Fitting a nanobody to thioredoxin-interacting protein

This site on thioredoxin-interacting protein posed a problem of mixed chemistry: lysines and an arginine, which are costly to pull away from water, lay among nonpolar side chains on strands and loops. A nanobody facing this surface was changed one substitution at a time, and each design was compared with the best so far, called the baseline. All structures and outcomes here were computed, and none was measured.

Target sequence: MVIVRPGNKYEYKFSFGLPEGPLGTSFKEKYGCVDYWVKAFLDRPSQPTQETKKHFEVMELVDINSPDLMAPVSAKKEKKVSCMFIPDGRVSVSARIDRKGFCEGDDISTHADFANTCSHIVVPKAAIVARHTYLANGQTKVLTQKLSSVRGNHIISGTCSSWRGKNLRVQKTRLSILGCNIFRVEYSLLICVSVPGSKKVILDLPLVIGSRSGLSSQSSSMASRASSEMSWIDLNIPDTPEAPPCYMDIIPEDH

Starting nanobody: QVQLQESGGGLVQAGGSLRLSCVASGRSLSDDEMVWFRQAPGKERKFVAAIDDGITDYAESVKGRFTISRDNAKNTVHLQMNSLKPEDTAVYYCHSQDDFTGDSYWGKGTQVTVSS

Co-folded model of the target and the binder:
Amino acid sequence: MVIVRPGNKYEYKFSFGLPEGPLGTSFKEKYGCVDYWVKAFLDRPSQPTQETKKHFEVMELVDINSPDLMAPVSAKKEKKVSCMFIPDGRVSVSARIDRKGFCEGDDISTHADFANTCSHIVVPKAAIVARHTYLANGQTKVLTQKLSSVRGNHIISGTCSSWRGKNLRVQKTRLSILGCNIFRVEYSLLICVSVPGSKKVILDLPLVIGSRSGLSSQSSSMASRASSEMSWIDLNIPDTPEAPPCYMDIIPEDH
Amino acid sequence: QVQLQESGGGLVQAGGSLRLSCVASGRSLSDDEMVWFRQAPGKERKFVAAIDDGITDYAESVKGRFTISRDNAKNTVHLQMNSLKPEDTAVYYCHSQDDFTGDSYWGKGTQVTVSS
Repeated sequence: MVIVRPGNKYEYKFSFGLPEGPLGTSFKEKYGCVDYWVKAFLDRPSQPTQETKKHFEVMELVDINSPDLMAPVSAKKEKKVSCMFIPDGRVSVSARIDRKGFCEGDDISTHADFANTCSHIVVPKAAIVARHTYLANGQTKVLTQKLSSVRGNHIISGTCSSWRGKNLRVQKTRLSILGCNIFRVEYSLLICVSVPGSKKVILDLPLVIGSRSGLSSQSSSMASRASSEMSWIDLNIPDTPEAPPCYMDIIPEDH
Repeated sequence: QVQLQESGGGLVQAGGSLRLSCVASGRSLSDDEMVWFRQAPGKERKFVAAIDDGITDYAESVKGRFTISRDNAKNTVHLQMNSLKPEDTAVYYCHSQDDFTGDSYWGKGTQVTVSS
């Protein structure tokens, strides 16, 4: 039993581990949300239970320096060009980037080789693309957004061309969300070679947009790893030899 | 809201010329492949001409007579049609496609009629 003295201010500190396993990133969008909060309760004899609620954000931590995100990404593709089933050469593209993971403000240094043996001039282009995938009620909705893009020099018939570190800047954008079961944010570097009046050759180099390890000391929110500690809740609780029973709930709010 | 609007169609005698325009609102055309198609009565829509970043392509039946061009400042694509023939009679449609997202848009068409 805890004795509460009127007019006094009491402060209790709490520390809880978050549940084991992956927690979905906090988000609020038109088609759904995930929200996290903690509650504290004060039970006094012969009085209604008092409660207070504190919201906090869970962010998926993506360490871009993990081994799989530091590994190079490459792809290649070739397409035959034809007119009325008569062969007219080929267009090929191969590309490599030195790593998969990037932060806002990084340059993606792209290396690519293009070959054009068709009779047309072809146009090489690249873009960072974001795909937002919503999964709910057995249905999937995908929204695609083009971010940074660049063009290369035209490639005339019978010639090759290359990019040696052609840069695309990662602009401010939402971080990759890969561990949430109702919403995903995925990125790709797409390299397109256009043959006018014909289908295009498109390479897909997967990207992950994340953050560097460690938190800024100036963060105004509880930005933390999925297993990070939570903030304390300040309640008016008496200066007592025993703290009252208190518990915290972490309840995702699904839409 | 993306909209494509064709203009410049009409009636012309064989051997004459017309200049079609397609103006876009709601998006920049500079990143898109722009294509002119045509559809004669009772027939399927057929490719006429394409332009992407200044690179052009033409259907064999119009090569040497038609010229596609783009004015990025006015967000407009043109089709200059010279030496017109009665078989060029059709509704002409403008089409736009984004290379990376696959977004695709069609105009409502403009009638071209070539009399003999």

Residues are numbered sequentially along each chain, not by an antibody convention.

The first design, A50S in CDR2, had lower predicted affinity than the starting baseline. Alanine had rested against target P196, which serine only grazed. Binder I55 also left that proline, and hydrogen bonds from binder E33 and D52 to target G197 and S194 disappeared. A polar hydroxyl probably suited the proline ring less well than a plain methyl group.

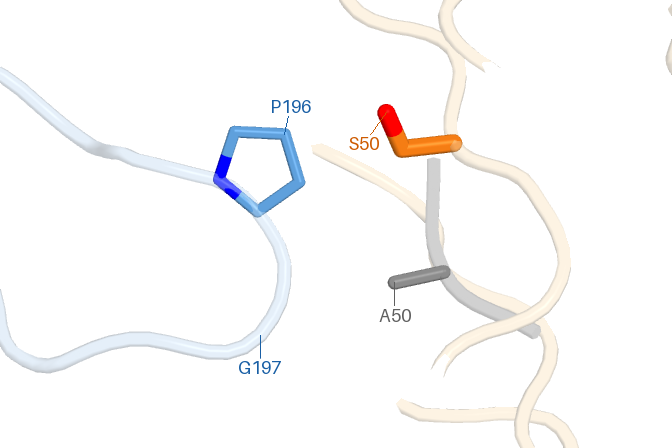
A50S is shown with the old side chain in gray, the new one in orange, and target P196 and G197 in blue. The close-ups each come from a single predicted structure, whose polar contacts are dashed; the discussion ignores those that don't recur across predictions.

The F100Y substitution in CDR3 seemed to hurt predicted binding badly. Phenylalanine had nestled among target K125, A126, A127, K146, L190 and C192. The variant could not be placed reliably, so it was only an inference that this largely nonpolar patch lacked room or a partner for the added hydroxyl.

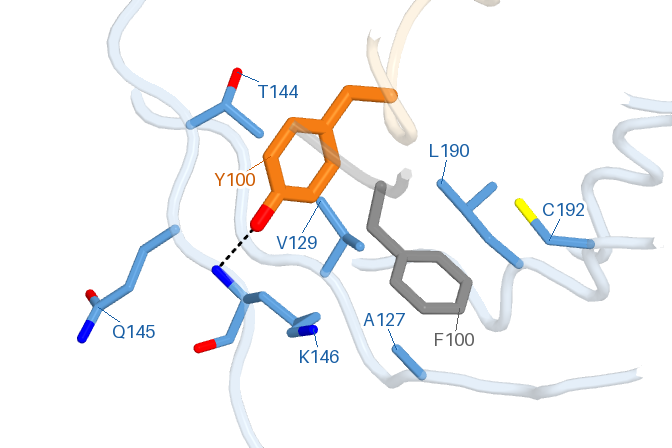
F100Y is shown with target residues including A127, K146, L190 and C192.

When I55V was introduced in CDR2, the computed verdict for binding was improvement. Valine, shorter by one carbon, touched the same target residues as isoleucine: I121, V123, H154 and P196. It may have fitted more comfortably, but the contacts did not explain the gain. This design became the baseline.

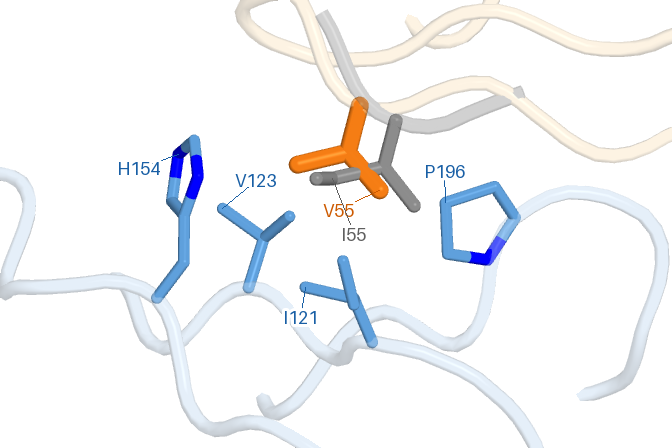
I55V is shown with target I121, V123, H154 and P196.

Variant D53Y, also in CDR2, had far lower predicted affinity than the new baseline. Aspartate had touched target V123, formed a salt bridge with R151 and hydrogen-bonded to H154. Tyrosine merely lay against R151, and binder E33 lost its salt bridge to target K200. Removing the charge and adding bulk may both have contributed.

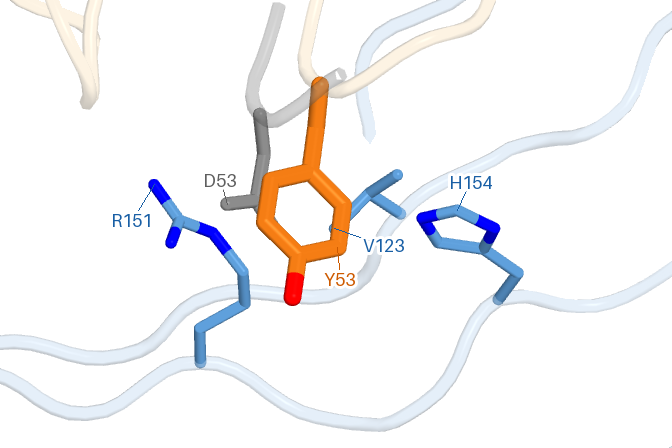
D53Y is shown with target V123, R151 and H154.

The T101D change in CDR3 appeared to do severe harm to modelled binding. Threonine had leaned on target T144, whereas the aspartate design gave no trustworthy arrangement of the complex. The cause remained unclear, but extra negative charge was evidently no automatic benefit on this basic surface.

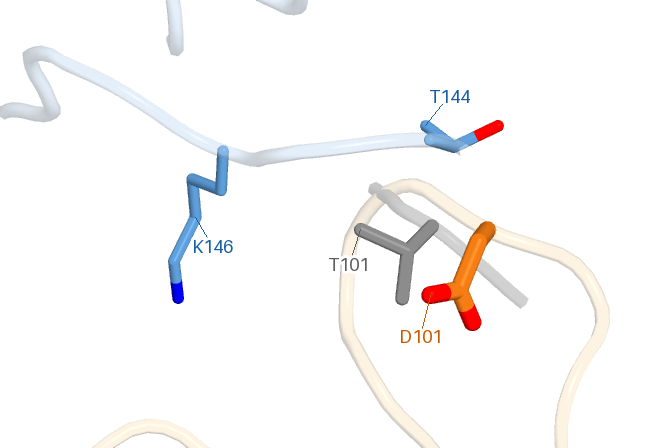
T101D is shown laid onto the earlier design's pose, with target T144 and K146.

With F100T, the prediction was impaired binding. Threonine kept the ring's contacts with target K146 and L190 and reached V129, but gave up K125, A126, A127 and C192. The nanobody shifted, and its E33 lost polar links to target G197 and K200. The small side chain probably could not fill the ring's place.

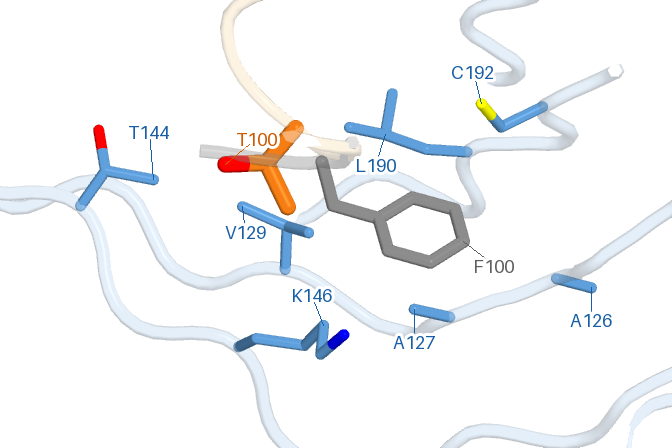
F100T is shown with target residues including A127, V129, K146 and L190.

Predicted affinity for variant F100I fell far below the baseline. No dependable pose emerged to show what replaced the ring's contacts around target A127, L190 and C192. Since isoleucine is nonpolar yet fared worse than threonine, hydrophobicity alone seemed insufficient, and the flat shape of phenylalanine probably mattered.

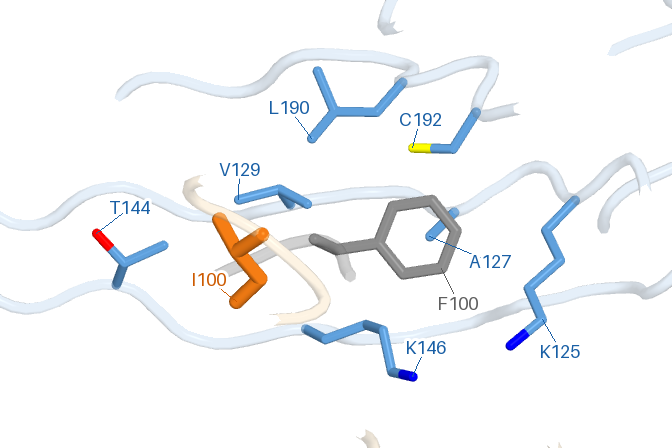
F100I is shown with target residues including K125, A127, L190 and C192.

The T101Q substitution seemed to weaken computed binding greatly. The longer glutamine only brushed target T144, where threonine had sat snugly. The nanobody moved, bringing its framework residues F37 and F47 against target G197 and P196, while binder D31 and E33 lost salt bridges to target R151 and K200. The new packing apparently did not compensate.

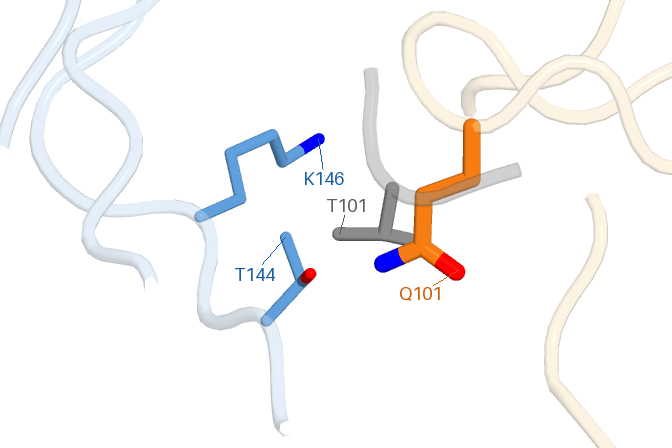
T101Q is shown with target T144 and K146.

When F100Y was tried again, now alongside V55, the verdict was a large predicted loss of binding. Once more, a well-seated phenylalanine gave way to a complex whose geometry was uncertain. Shortening residue 55 had not made the hydroxyl acceptable.

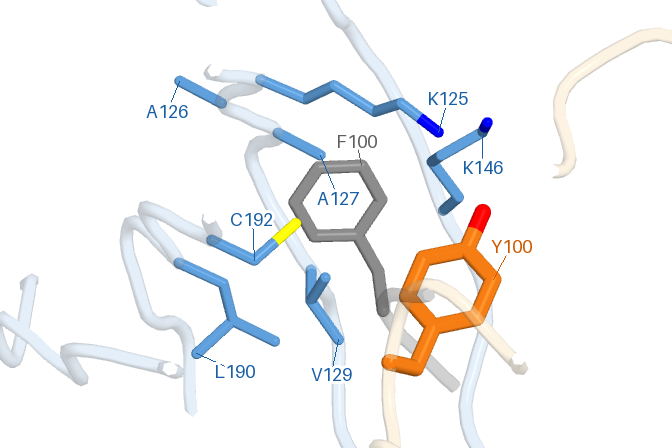
F100Y is shown with target residues including K125, A126, A127 and L190.

Variant D98Y in CDR3 showed lower modelled affinity than the baseline. Aspartate had formed a salt bridge with target K146, while tyrosine made only glancing contact with K146 and K200. Framework contacts rearranged, and binder D31 lost its salt bridge to target R151. The ring seemed to offer little in return for the lost charge.

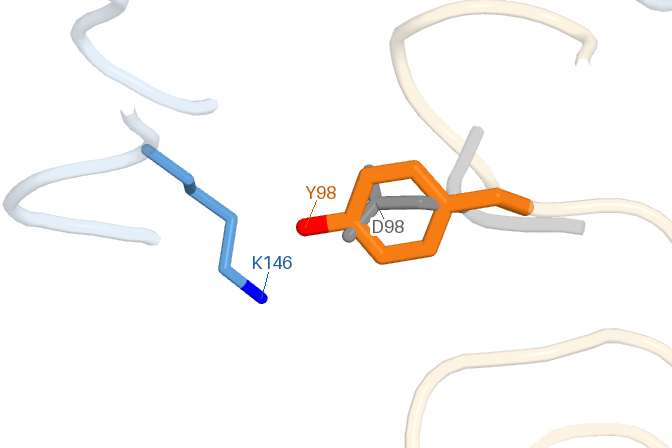
D98Y is shown with target K146.

The T101S change looked very damaging to predicted binding. Serine kept the hydroxyl but lacked the methyl group, and it held no stable contact with target T144 or any neighbor. The pose shifted, and binder D53 lost its backbone hydrogen bond to target H154. Together with the aspartate and glutamine designs, this suggested that threonine's compact, branched shape helped seat CDR3.

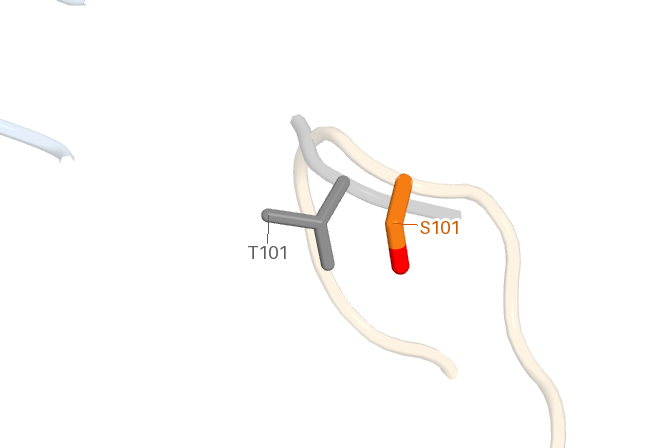
T101S is shown with the old binder laid onto the new pose and no target residue near enough to draw.

Introducing D99Y in CDR3 brought a steep drop in expected binding. Aspartate had touched target C192 and formed salt bridges with K125 and K200. Tyrosine instead lay against target A127 and K146, with the nanobody in a different orientation. The paired charges may have been holding this baseline in place.

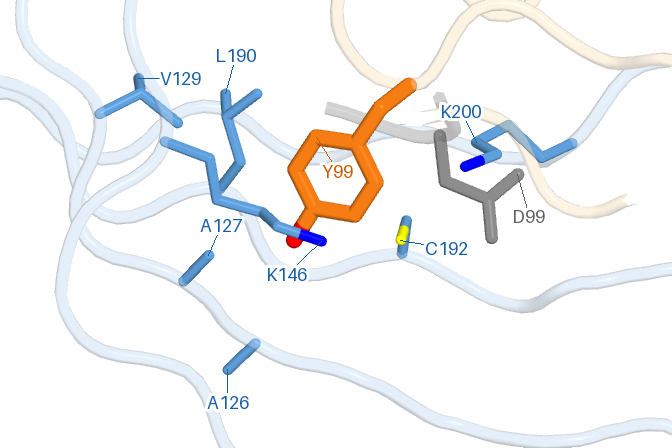
D99Y is shown with target residues including A127, K146, C192 and K200.

Variant D53L had much lower computed affinity than the baseline. Leucine retained contact with target V123 and R151 and added K125, but lost the salt bridge to R151 and the hydrogen bonding to H154. As tyrosine had forfeited the same interactions, packing appeared to be a poor replacement for the carboxylate.

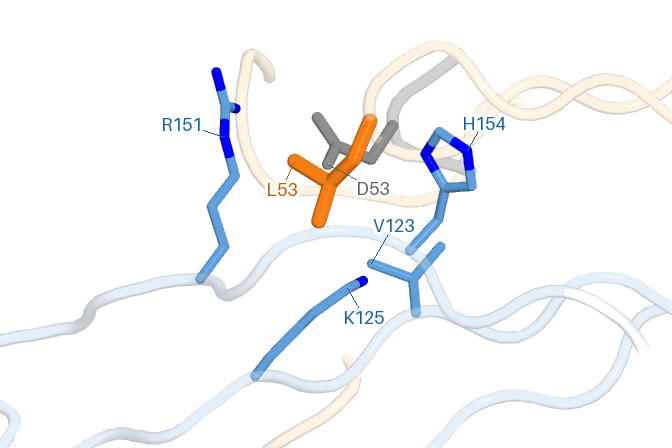
D53L is shown with target V123, K125, R151 and H154.

The D57E substitution in CDR2 seemed to help predicted binding. Aspartate had touched only target P196. Glutamate kept that contact, packed against H120 and V195, and hydrogen-bonded to H120, probably because the same charge now had a longer reach. Elsewhere, binder D31 gained a backbone hydrogen bond to target R151, and binder E33 and D98 settled against target P196 and K146, although binder D52 lost its hydrogen bond to target S194. This design, carrying V55 and E57, became the baseline.

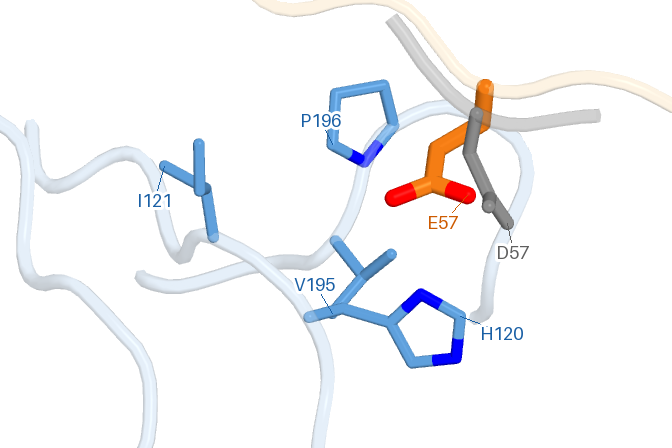
D57E is shown with target H120, I121, V195 and P196.

When D99Y was introduced on this baseline, the verdict for predicted binding was essentially no change. Tyrosine lost the salt bridges to target K125 and K200 and the contact with C192, but still rested on K200. Binder D31 switched its backbone hydrogen bond from target R151 to K125. Because the same substitution had been so costly before D57E, glutamate may have steadied the interface enough to tolerate it. The baseline kept D99.

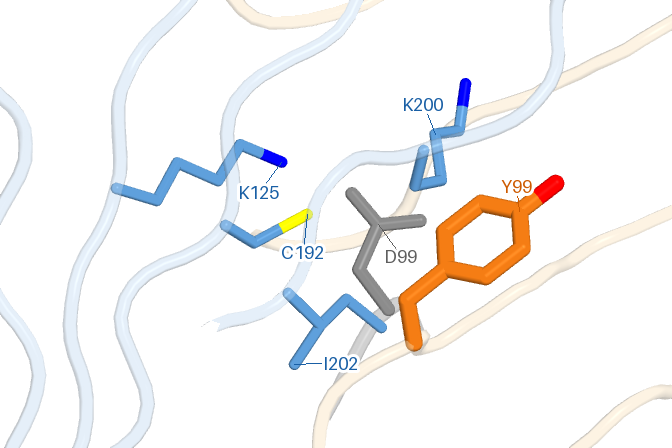
D99Y is shown with target K125, C192, K200 and I202.

The best design overall combined I55V and D57E. It was predicted to bind far better than the starting nanobody, and its interface was modelled with confidence.

Final nanobody: QVQLQESGGGLVQAGGSLRLSCVASGRSLSDDEMVWFRQAPGKERKFVAAIDDGVTEYAESVKGRFTISRDNAKNTVHLQMNSLKPEDTAVYYCHSQDDFTGDSYWGKGTQVTVSS

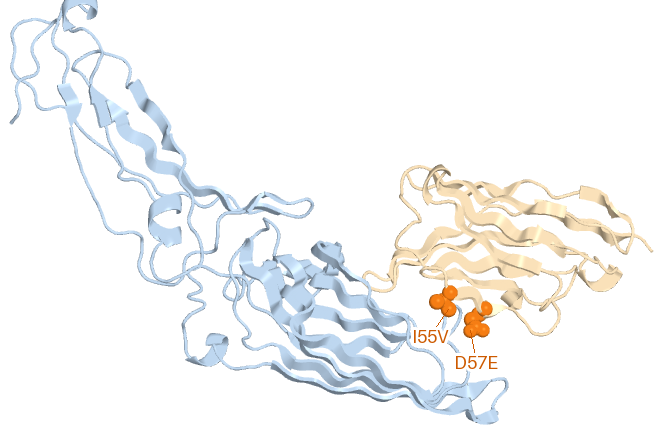
The whole final complex is shown with the target in pale blue, the binder in pale orange, and the side chains changed by I55V and D57E as orange spheres.

Taken together, the predictions favored acidic side chains placed against particular basic partners: binder D53 at target R151, D98 at K146, and D99 between K125 and K200, though the need for D99 depended on the background. Binder E33 and D52 also formed salt bridges but were never varied. Around target P196, the preferred binder residues were a small nonpolar alanine at 50, valine at 55, and a glutamate at 57 long enough to reach target H120. In CDR3, phenylalanine at 100 suited the patch around target A127, L190 and C192, with threonine at 101 against target T144.

The predictions argued against trading the acids at 53 or 98 for bulky neutral groups, adding a hydroxyl at 50 or 100, replacing the ring at 100 with a branched side chain, or exchanging T101 even for serine. What they favored was a small adjustment of length that preserved each position's chemistry.